# An antibody Fv on the helical face of a nucleotidyltransferase domain

The binder covers a helical stretch near the C-terminus of the target sequence, along with neighboring strand and loop residues. This surface mixes aliphatic side chains with charged and polar ones, and it belongs to a polymerase beta nucleotidyltransferase domain-containing protein from Metabacillus indicus. The structures and binding changes described here all come from prediction, and none is measured.

Target sequence: MVEHFWITCLQKEIKKNNKLLFLIENEQMRIFLFGSAKNNKSPNDLDLLLTYNNEVISLEEISKIKKELKTYFYSLDLGITIDLLFLSYIEERQISFVRKECALKIY

Starting Fv: VH: EVQLVESGGGLVQPGGSLRLSCVASGFTSSDNVDNWVRQAPGKGLEWLSYILSGSGVTYYADSVKGRFTISRDNAKNSMYLQMNSLRAEDTAVYYCVRNQELEKGYDPIFAMDSWGQGTLVTVSS VL: DIVMTQSPLSLPVTPGEPASISCRSSQSLLYDGKNYLDWYLQKPGQSPQLLIYLASNRASGVPDRFSGSGSGTDFTLKISRVEAEDVGVYYCMQYSGSYTFGQGTRLEIK

Predicted complex (target, then binder):
Amino acid sequence: MVEHFWITCLQKEIKKNNKLLFLIENEQMRIFLFGSAKNNKSPNDLDLLLTYNNEVISLEEISKIKKELKTYFYSLDLGITIDLLFLSYIEERQISFVRKECALKIY
Amino acid sequence: EVQLVESGGGLVQPGGSLRLSCVASGFTSSDNVDNWVRQAPGKGLEWLSYILSGSGVTYYADSVKGRFTISRDNAKNSMYLQMNSLRAEDTAVYYCVRNQELEKGYDPIFAMDSWGQGTLVTVSS
Amino acid sequence: DIVMTQSPLSLPVTPGEPASISCRSSQSLLYDGKNYLDWYLQKPGQSPQLLIYLASNRASGVPDRFSGSGSGTDFTLKISRVEAEDVGVYYCMQYSGSYTFGQGTRLEIK
Repeated sequence: MVEHFWITCLQKEIKKNNKLLFLIENEQMRIFLFGSAKNNKSPNDLDLLLTYNNEVISLEEISKIKKELKTYFYSLDLGITIDLLFLSYIEERQISFVRKECALKIY
Repeated sequence: EVQLVESGGGLVQPGGSLRLSCVASGFTSSDNVDNWVRQAPGKGLEWLSYILSGSGVTYYADSVKGRFTISRDNAKNSMYLQMNSLRAEDTAVYYCVRNQELEKGYDPIFAMDSWGQGTLVTVSS
Repeated sequence: DIVMTQSPLSLPVTPGEPASISCRSSQSLLYDGKNYLDWYLQKPGQSPQLLIYLASNRASGVPDRFSGSGSGTDFTLKISRVEAEDVGVYYCMQYSGSYTFGQGTRLEIK
């Protein structure tokens, strides 16, 4: 079983980013792992979903946050490509992405 | 008060292309999910694709994947369906459909509740 | 893909009588206490309209003679007393996975 291998790794990286940790702890963002990395230590990439509360985070703020988080995650030296997907809470609720992808909440 | 209006349907030969448009008006919602659904003459409903207005994420039914492309222009409140490599079985009325919030609150509920009038596409030699 | 099967496909009904339409899915539509199954009515010459969402909840403006029930793989739409305006084709639709409609049930007044 390889479940939770990448979740543990990603939790460590999240704790190193104070801004991201603040957003998660204040329930302004959530982060999930989906795709093959859920069950595979050697996937082609790590697929991450970041959802955000669009009632609290303005369009201008989320644009800046997306750019900063892309820079952070793409710079990580984990030996694997990280793909980021952003959805607002309202968008995710409408298409049930977490449920349909069986996405695993990281934090 | 809210309205979706499709346009761009018509007669096209097999292998041809056609672009459908859908204009939304009267809606106050943001972060919309818009869909295309079709109905062949005398047949049932078939969901084809959606697009998320905020993220731009798209998803397609297998029957049209690779041939159809959904897109939108948020400034114009418009959604499009580019249909390429058309086949006789693509003959249908095409509806644009917007998800609507049915229950607000902590756990909001949405459904495909706003439908346009449809536009007819006929693929025939 | 989840297959949706409706029965009957044709339903002639005497006005004032009850009607019942069955919808069965190839996989459970139940997740975390919710059944991801909606019902639509397409009246003659009209676009589809939402009747029931999440198996049992009436959409706004839908008369209380319409009710939905069922869970998991088996769902039923009931009309307690059919009226002339109820004529049309009824579709169930699942969205537990990708979106799939049933074949439709044509309700007619006989």

Binder residues carry H: or L: for the heavy or light chain, and target residues have no prefix. Numbering is sequential along each chain and follows no antibody scheme. Each round modifies the running best, initially the starting Fv, and is judged against it.

## CDR-H2 against Glu91 and Ile95

Round 1 changes H:Leu52 to Asn. The leucine rests against Glu91 and Ile95 on the target helix. The variant is a far poorer predicted binder, with no reliable placement on the target. A polar amide is probably a bad substitute for a hydrocarbon side chain next to Ile95.

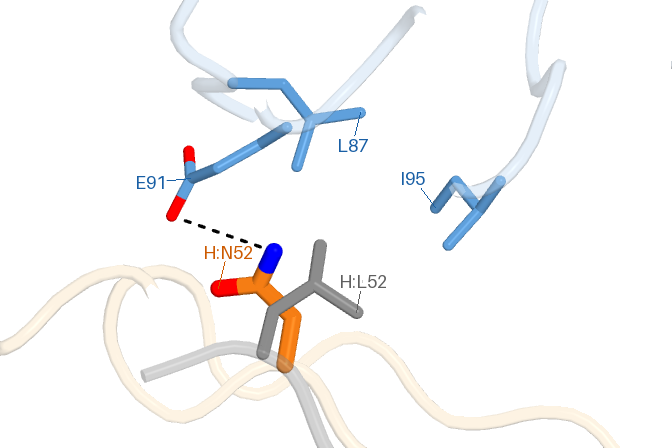
H:Leu52 to Asn beside Leu87, Glu91 and Ile95, with the old side chain gray, the new one orange and target residues blue. These views use one predicted model apiece and draw its polar contacts as dashes; the discussion ignores those that don't recur across predictions.

Round 2 combines H:Tyr50 to His, H:Leu52 to Tyr and H:Pro108 to Met. The original tyrosine lies on Ile95 beside the leucine, while the proline, in CDR-H3, grazes Ile90 and Arg93. The calculation strongly disfavors the set and settles on no convincing pose. Extra bulk at H:52 may contribute, but the three effects cannot be separated.

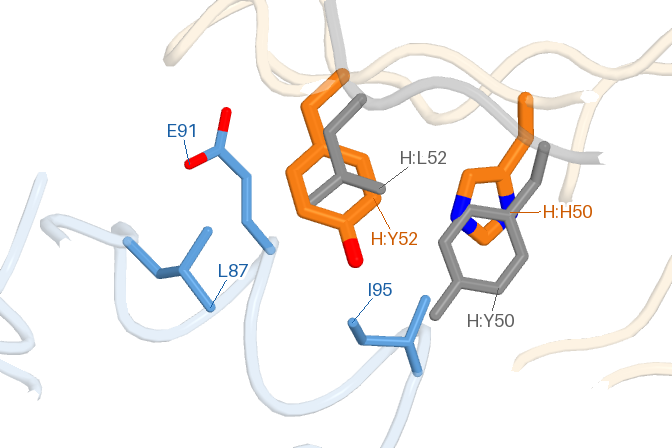
H:Leu52 to Tyr and H:Tyr50 to His, with Leu87, Glu91 and Ile95.

Round 3 takes H:Leu52 to Phe, L:Tyr36 to Phe and L:Ser96 to Asp. Both original light-chain residues meet Arg99, the tyrosine by packing and the serine through side-chain and backbone hydrogen bonds. Together the substitutions are predicted to be very harmful. The pose shifts: H:Phe52 adds contacts with Leu87 and Gln94, L:Phe36 lies on Arg93, and L:Asp96 forms a salt bridge with Arg99. Meanwhile H:Asp31 loses its hydrogen bonds to Asn54 and Ser88 and finds Tyr52. An attractive new ion pair can thus accompany a worse prediction overall.

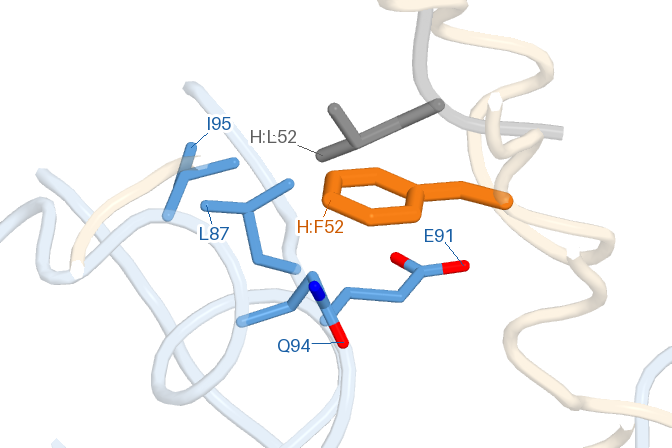
H:Leu52 to Phe, with Leu87, Glu91, Gln94 and Ile95.

## CDR-H3 near Ile90

In round 4 the substitution is H:Phe110 to Thr, replacing a ring that sits against Ile90 and Gln94. This is a much poorer predicted binder, and its pose is uncertain. Threonine is likely too small and polar to cover the same patch of helix.

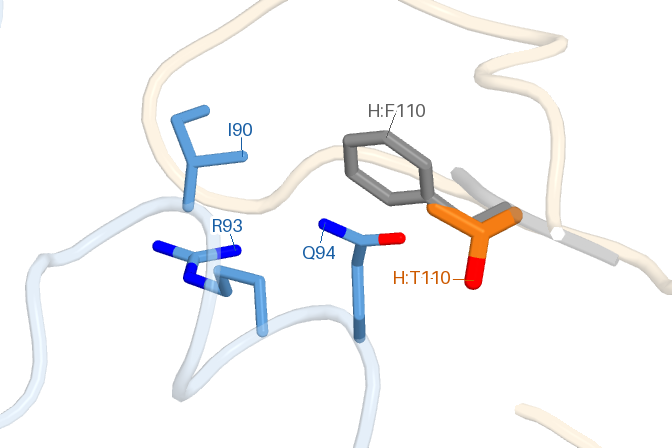
H:Phe110 to Thr, overlaid on the earlier design's pose, with Ile90, Arg93 and Gln94.

Round 5 changes H:Tyr106 to Asp, where the tyrosine has no persistent partner on the target. The exchange is predicted to be harmless but is not kept. The aspartate finds no partner either, which probably explains why such different chemistry matters so little.

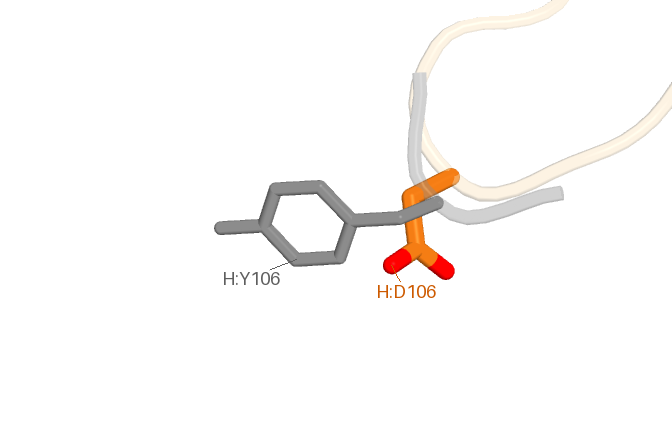
H:Tyr106 to Asp, with no target residue near enough to draw.

## The CDR-H2 tip and CDR-L3

Round 6 takes H:Ser55 to Leu. The serine makes a backbone hydrogen bond with Glu91. The calculation has no real preference, so serine stays. The leucine reaches Leu59 and Phe86, and H:Val57 settles against Leu85 and Leu87, but the hydrogen bond is gone. The added packing may simply offset that loss.

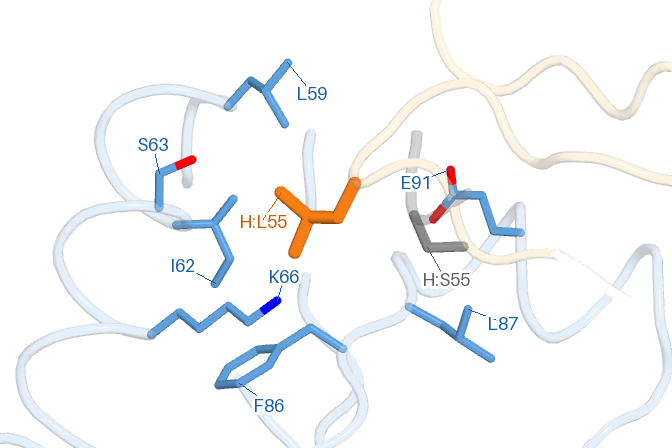
H:Ser55 to Leu, with nearby residues including Leu59, Phe86, Leu87 and Glu91.

Round 7 changes L:Ser96 to Ala, removing the hydroxyl that supplements this residue's backbone hydrogen bond to Arg99. The result is a better predicted binder and becomes the running best. Alanine keeps the backbone bond, L:Tyr95 loses its own to Arg99, and H:Asp31 gains packing on Ile90. The hydroxyl appears dispensable, although these contacts do not clearly explain the gain.

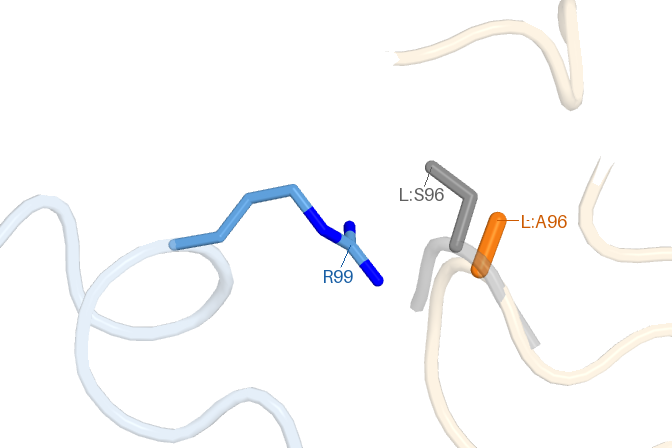
L:Ser96 to Ala, next to Arg99.

Round 8 brings together H:Ser55 to His, H:Val57 to Trp and L:Gly97 to Tyr. The serine and glycine make backbone hydrogen bonds to Glu91 and Lys100, respectively, and the valine touches Leu87. The combination is heavily disfavored by the calculation, which yields no trustworthy pose. Three new rings may crowd the interface, though none can be blamed individually.

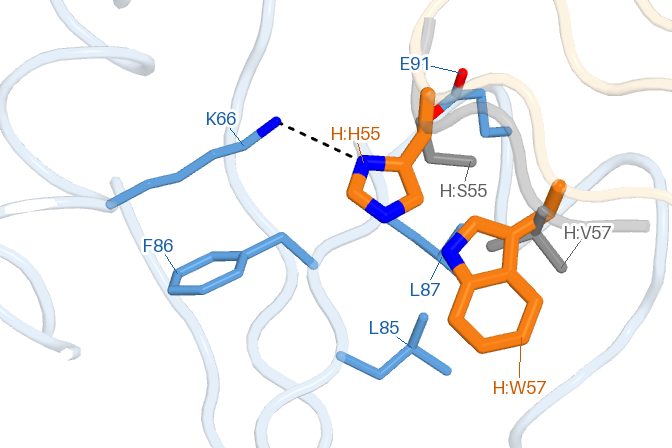
H:Ser55 to His and H:Val57 to Trp, with Lys66, Leu85, Phe86, Leu87 and Glu91.

Round 9 changes H:Gly54 to Leu, at another backbone hydrogen bond to Glu91. This is predicted to be helpful and is carried forward. The leucine preserves the bond while packing against Leu59 and Glu91, and H:Asp31 no longer sits close to the like charge of Glu91. Leucine at H:55 also reached Leu59 but gave up its hydrogen bond, so adding nonpolar contact without that sacrifice may be what counts.

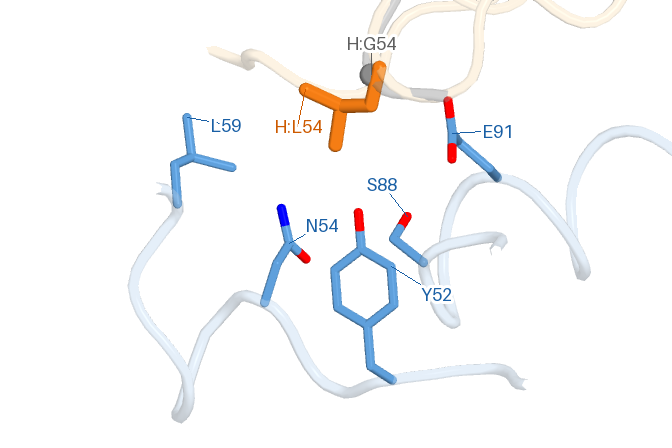
H:Gly54 to Leu, with Tyr52, Asn54, Leu59, Ser88 and Glu91.

## CDR-H1 beside Asn54

Round 10 combines H:Ser29 to Leu, H:Asp31 to Gly and H:Tyr106 to Ala. Beforehand, the serine has no lasting contact, the aspartate lies on Ile90 and makes a backbone hydrogen bond to Gln94, and the tyrosine skims Arg93. The calculation favors the trio, and all three enter the running best. H:Gly31 retains the backbone bond, H:Leu29 brushes Ile90, and H:Ala106 has no stable contact. Elsewhere, H:Ser30 and H:Asn99 gain hydrogen bonds to Asn54 and Gln94, respectively, and H:Leu54 now also packs against Asn54. Removing the aspartate may let the loop settle closer, but the credit belongs to the group.

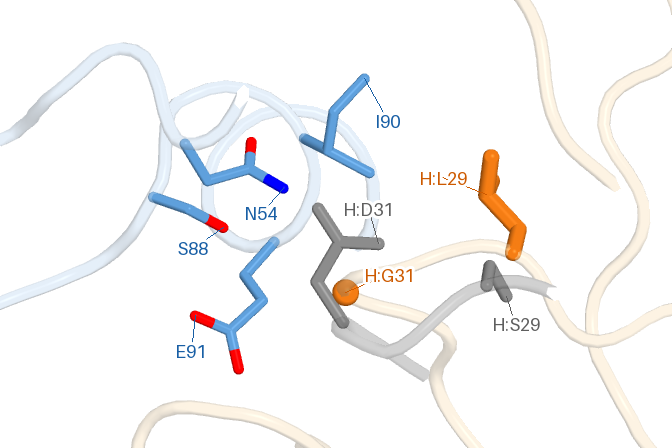
H:Asp31 to Gly and H:Ser29 to Leu, with Asn54, Ser88, Ile90 and Glu91.

Round 11 takes H:Ser30 to Asp, replacing the side chain now hydrogen-bonded to Asn54. Predicted binding is essentially unchanged, and serine is retained. The aspartate only brushes Asn54 and Ile90, while L:Tyr95 gains a backbone hydrogen bond to Lys100. The bond to Asn54 seems either minor or easily compensated.

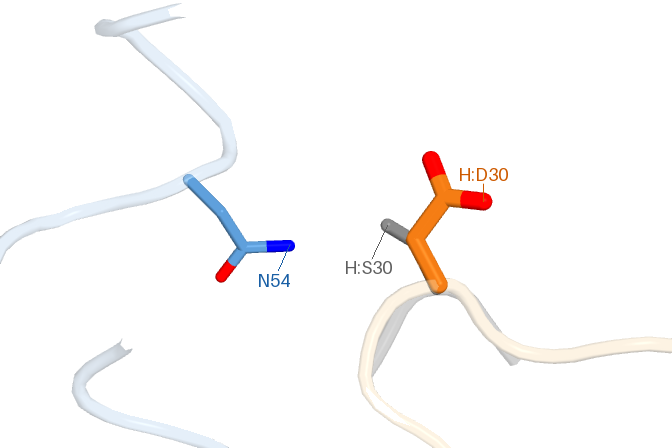
H:Ser30 to Asp, next to Asn54.

## Along the helix from Arg93 to Lys100

Round 12 changes H:Tyr50 to Ser, taking a ring off Ile95. The substitution is predicted to be harmless, without displacing the running best. Serine makes no consistent contact, but H:Tyr59 now packs on Ile95, plausibly standing in for the missing ring.

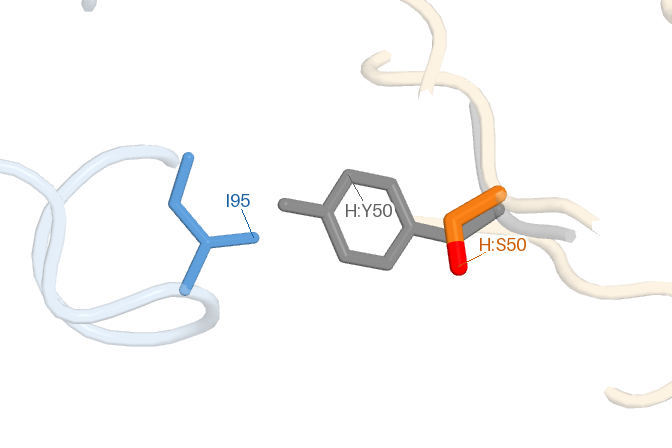
H:Tyr50 to Ser, next to Ile95.

Round 13 makes H:Leu52 to Phe on its own, with the leucine still resting on Glu91 and Ile95. The variant is a poorer predicted binder and is dropped. Phenylalanine keeps both contacts and adds Leu87, and H:Val33 gains a backbone bond to Gln94. However, the side-chain hydrogen bonds from H:Ser55 to Glu91 and from H:Asn99 to Gln94 disappear. Taken with the asparagine result, this suggests a site that needs a nonpolar group but cannot fit a ring without disturbing its neighbors.

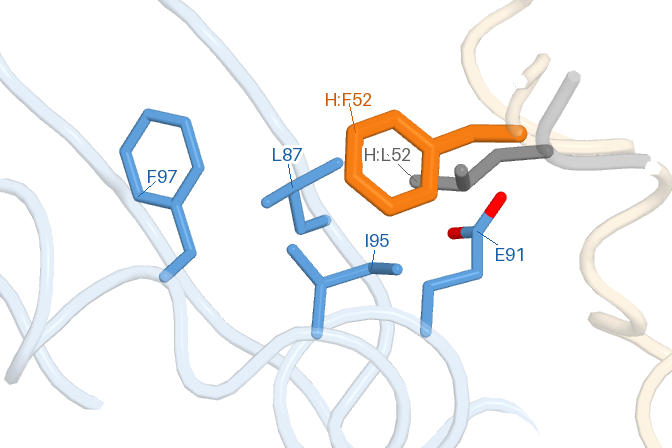
H:Leu52 to Phe, with Leu87, Glu91, Ile95 and Phe97.

Round 14 changes L:Tyr99 to Asn, where the tyrosine has only glancing contact with Gln94 and Lys100. The calculation is indifferent, and tyrosine remains. Asparagine does not engage the target, so the ring was probably contributing little.

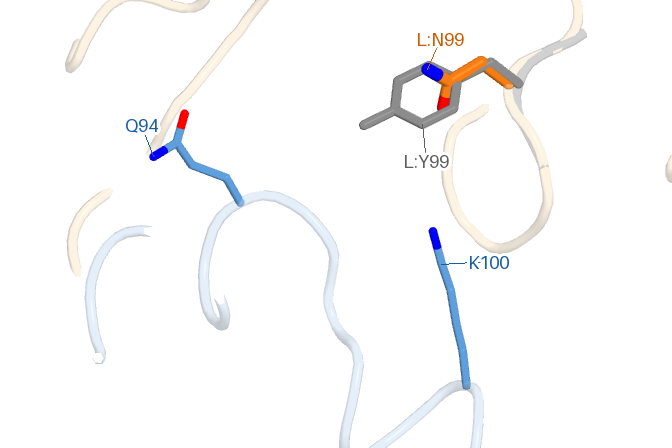
L:Tyr99 to Asn, with Gln94 and Lys100.

Round 15 takes H:Asp107 to Ser, removing a salt bridge with Arg93. The variant is about as good a predicted binder and is not adopted. Serine only grazes Arg93, but H:Phe110 now packs against it. That contact may compensate, or the ion pair may be worth little in competition with water.

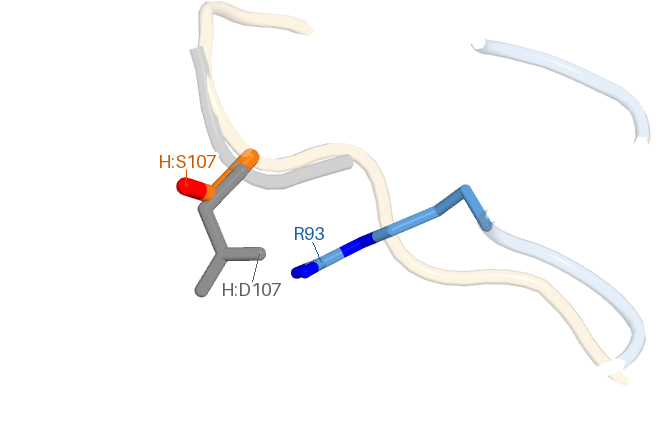
H:Asp107 to Ser, next to Arg93.

## The interface as a whole

The overall best is the design from round 10, carrying L:Ser96 to Ala, H:Gly54 to Leu, H:Ser29 to Leu, H:Asp31 to Gly and H:Tyr106 to Ala. It is a far better predicted binder than the starting Fv, and its interface is modeled with confidence.

Final Fv: VH: EVQLVESGGGLVQPGGSLRLSCVASGFTLSGNVDNWVRQAPGKGLEWLSYILSLSGVTYYADSVKGRFTISRDNAKNSMYLQMNSLRAEDTAVYYCVRNQELEKGADPIFAMDSWGQGTLVTVSS VL: DIVMTQSPLSLPVTPGEPASISCRSSQSLLYDGKNYLDWYLQKPGQSPQLLIYLASNRASGVPDRFSGSGSGTDFTLKISRVEAEDVGVYYCMQYAGSYTFGQGTRLEIK

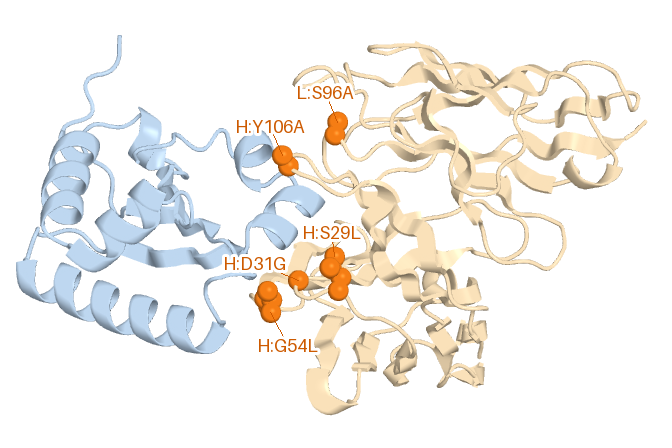
The whole final complex, with the target pale blue, the binder pale orange and side chains that differ from the start as orange spheres.

The predictions favor closely fitted nonpolar side chains on this target: leucine at H:52 against Glu91 and Ile95, phenylalanine at H:110 against Ile90 and Gln94, and leucine at H:54 reaching Leu59. Around them, the preferred design makes backbone hydrogen bonds to Glu91 from the CDR-H2 tip, to Gln94 from H:Gly31, and to Arg99 and Lys100 from CDR-L3. Alanine is favored over serine at L:96, while glycine at H:31 is supported only as part of a group.

The calculation tolerates the individual substitutions tried at H:30, H:50, H:55, H:106, H:107 and L:99, and the salt bridge to Arg93 appears optional. It argues against a polar or aromatic residue at H:52, a small polar one at H:110, and loading the CDR-H2 and CDR-L3 loops with several rings at once.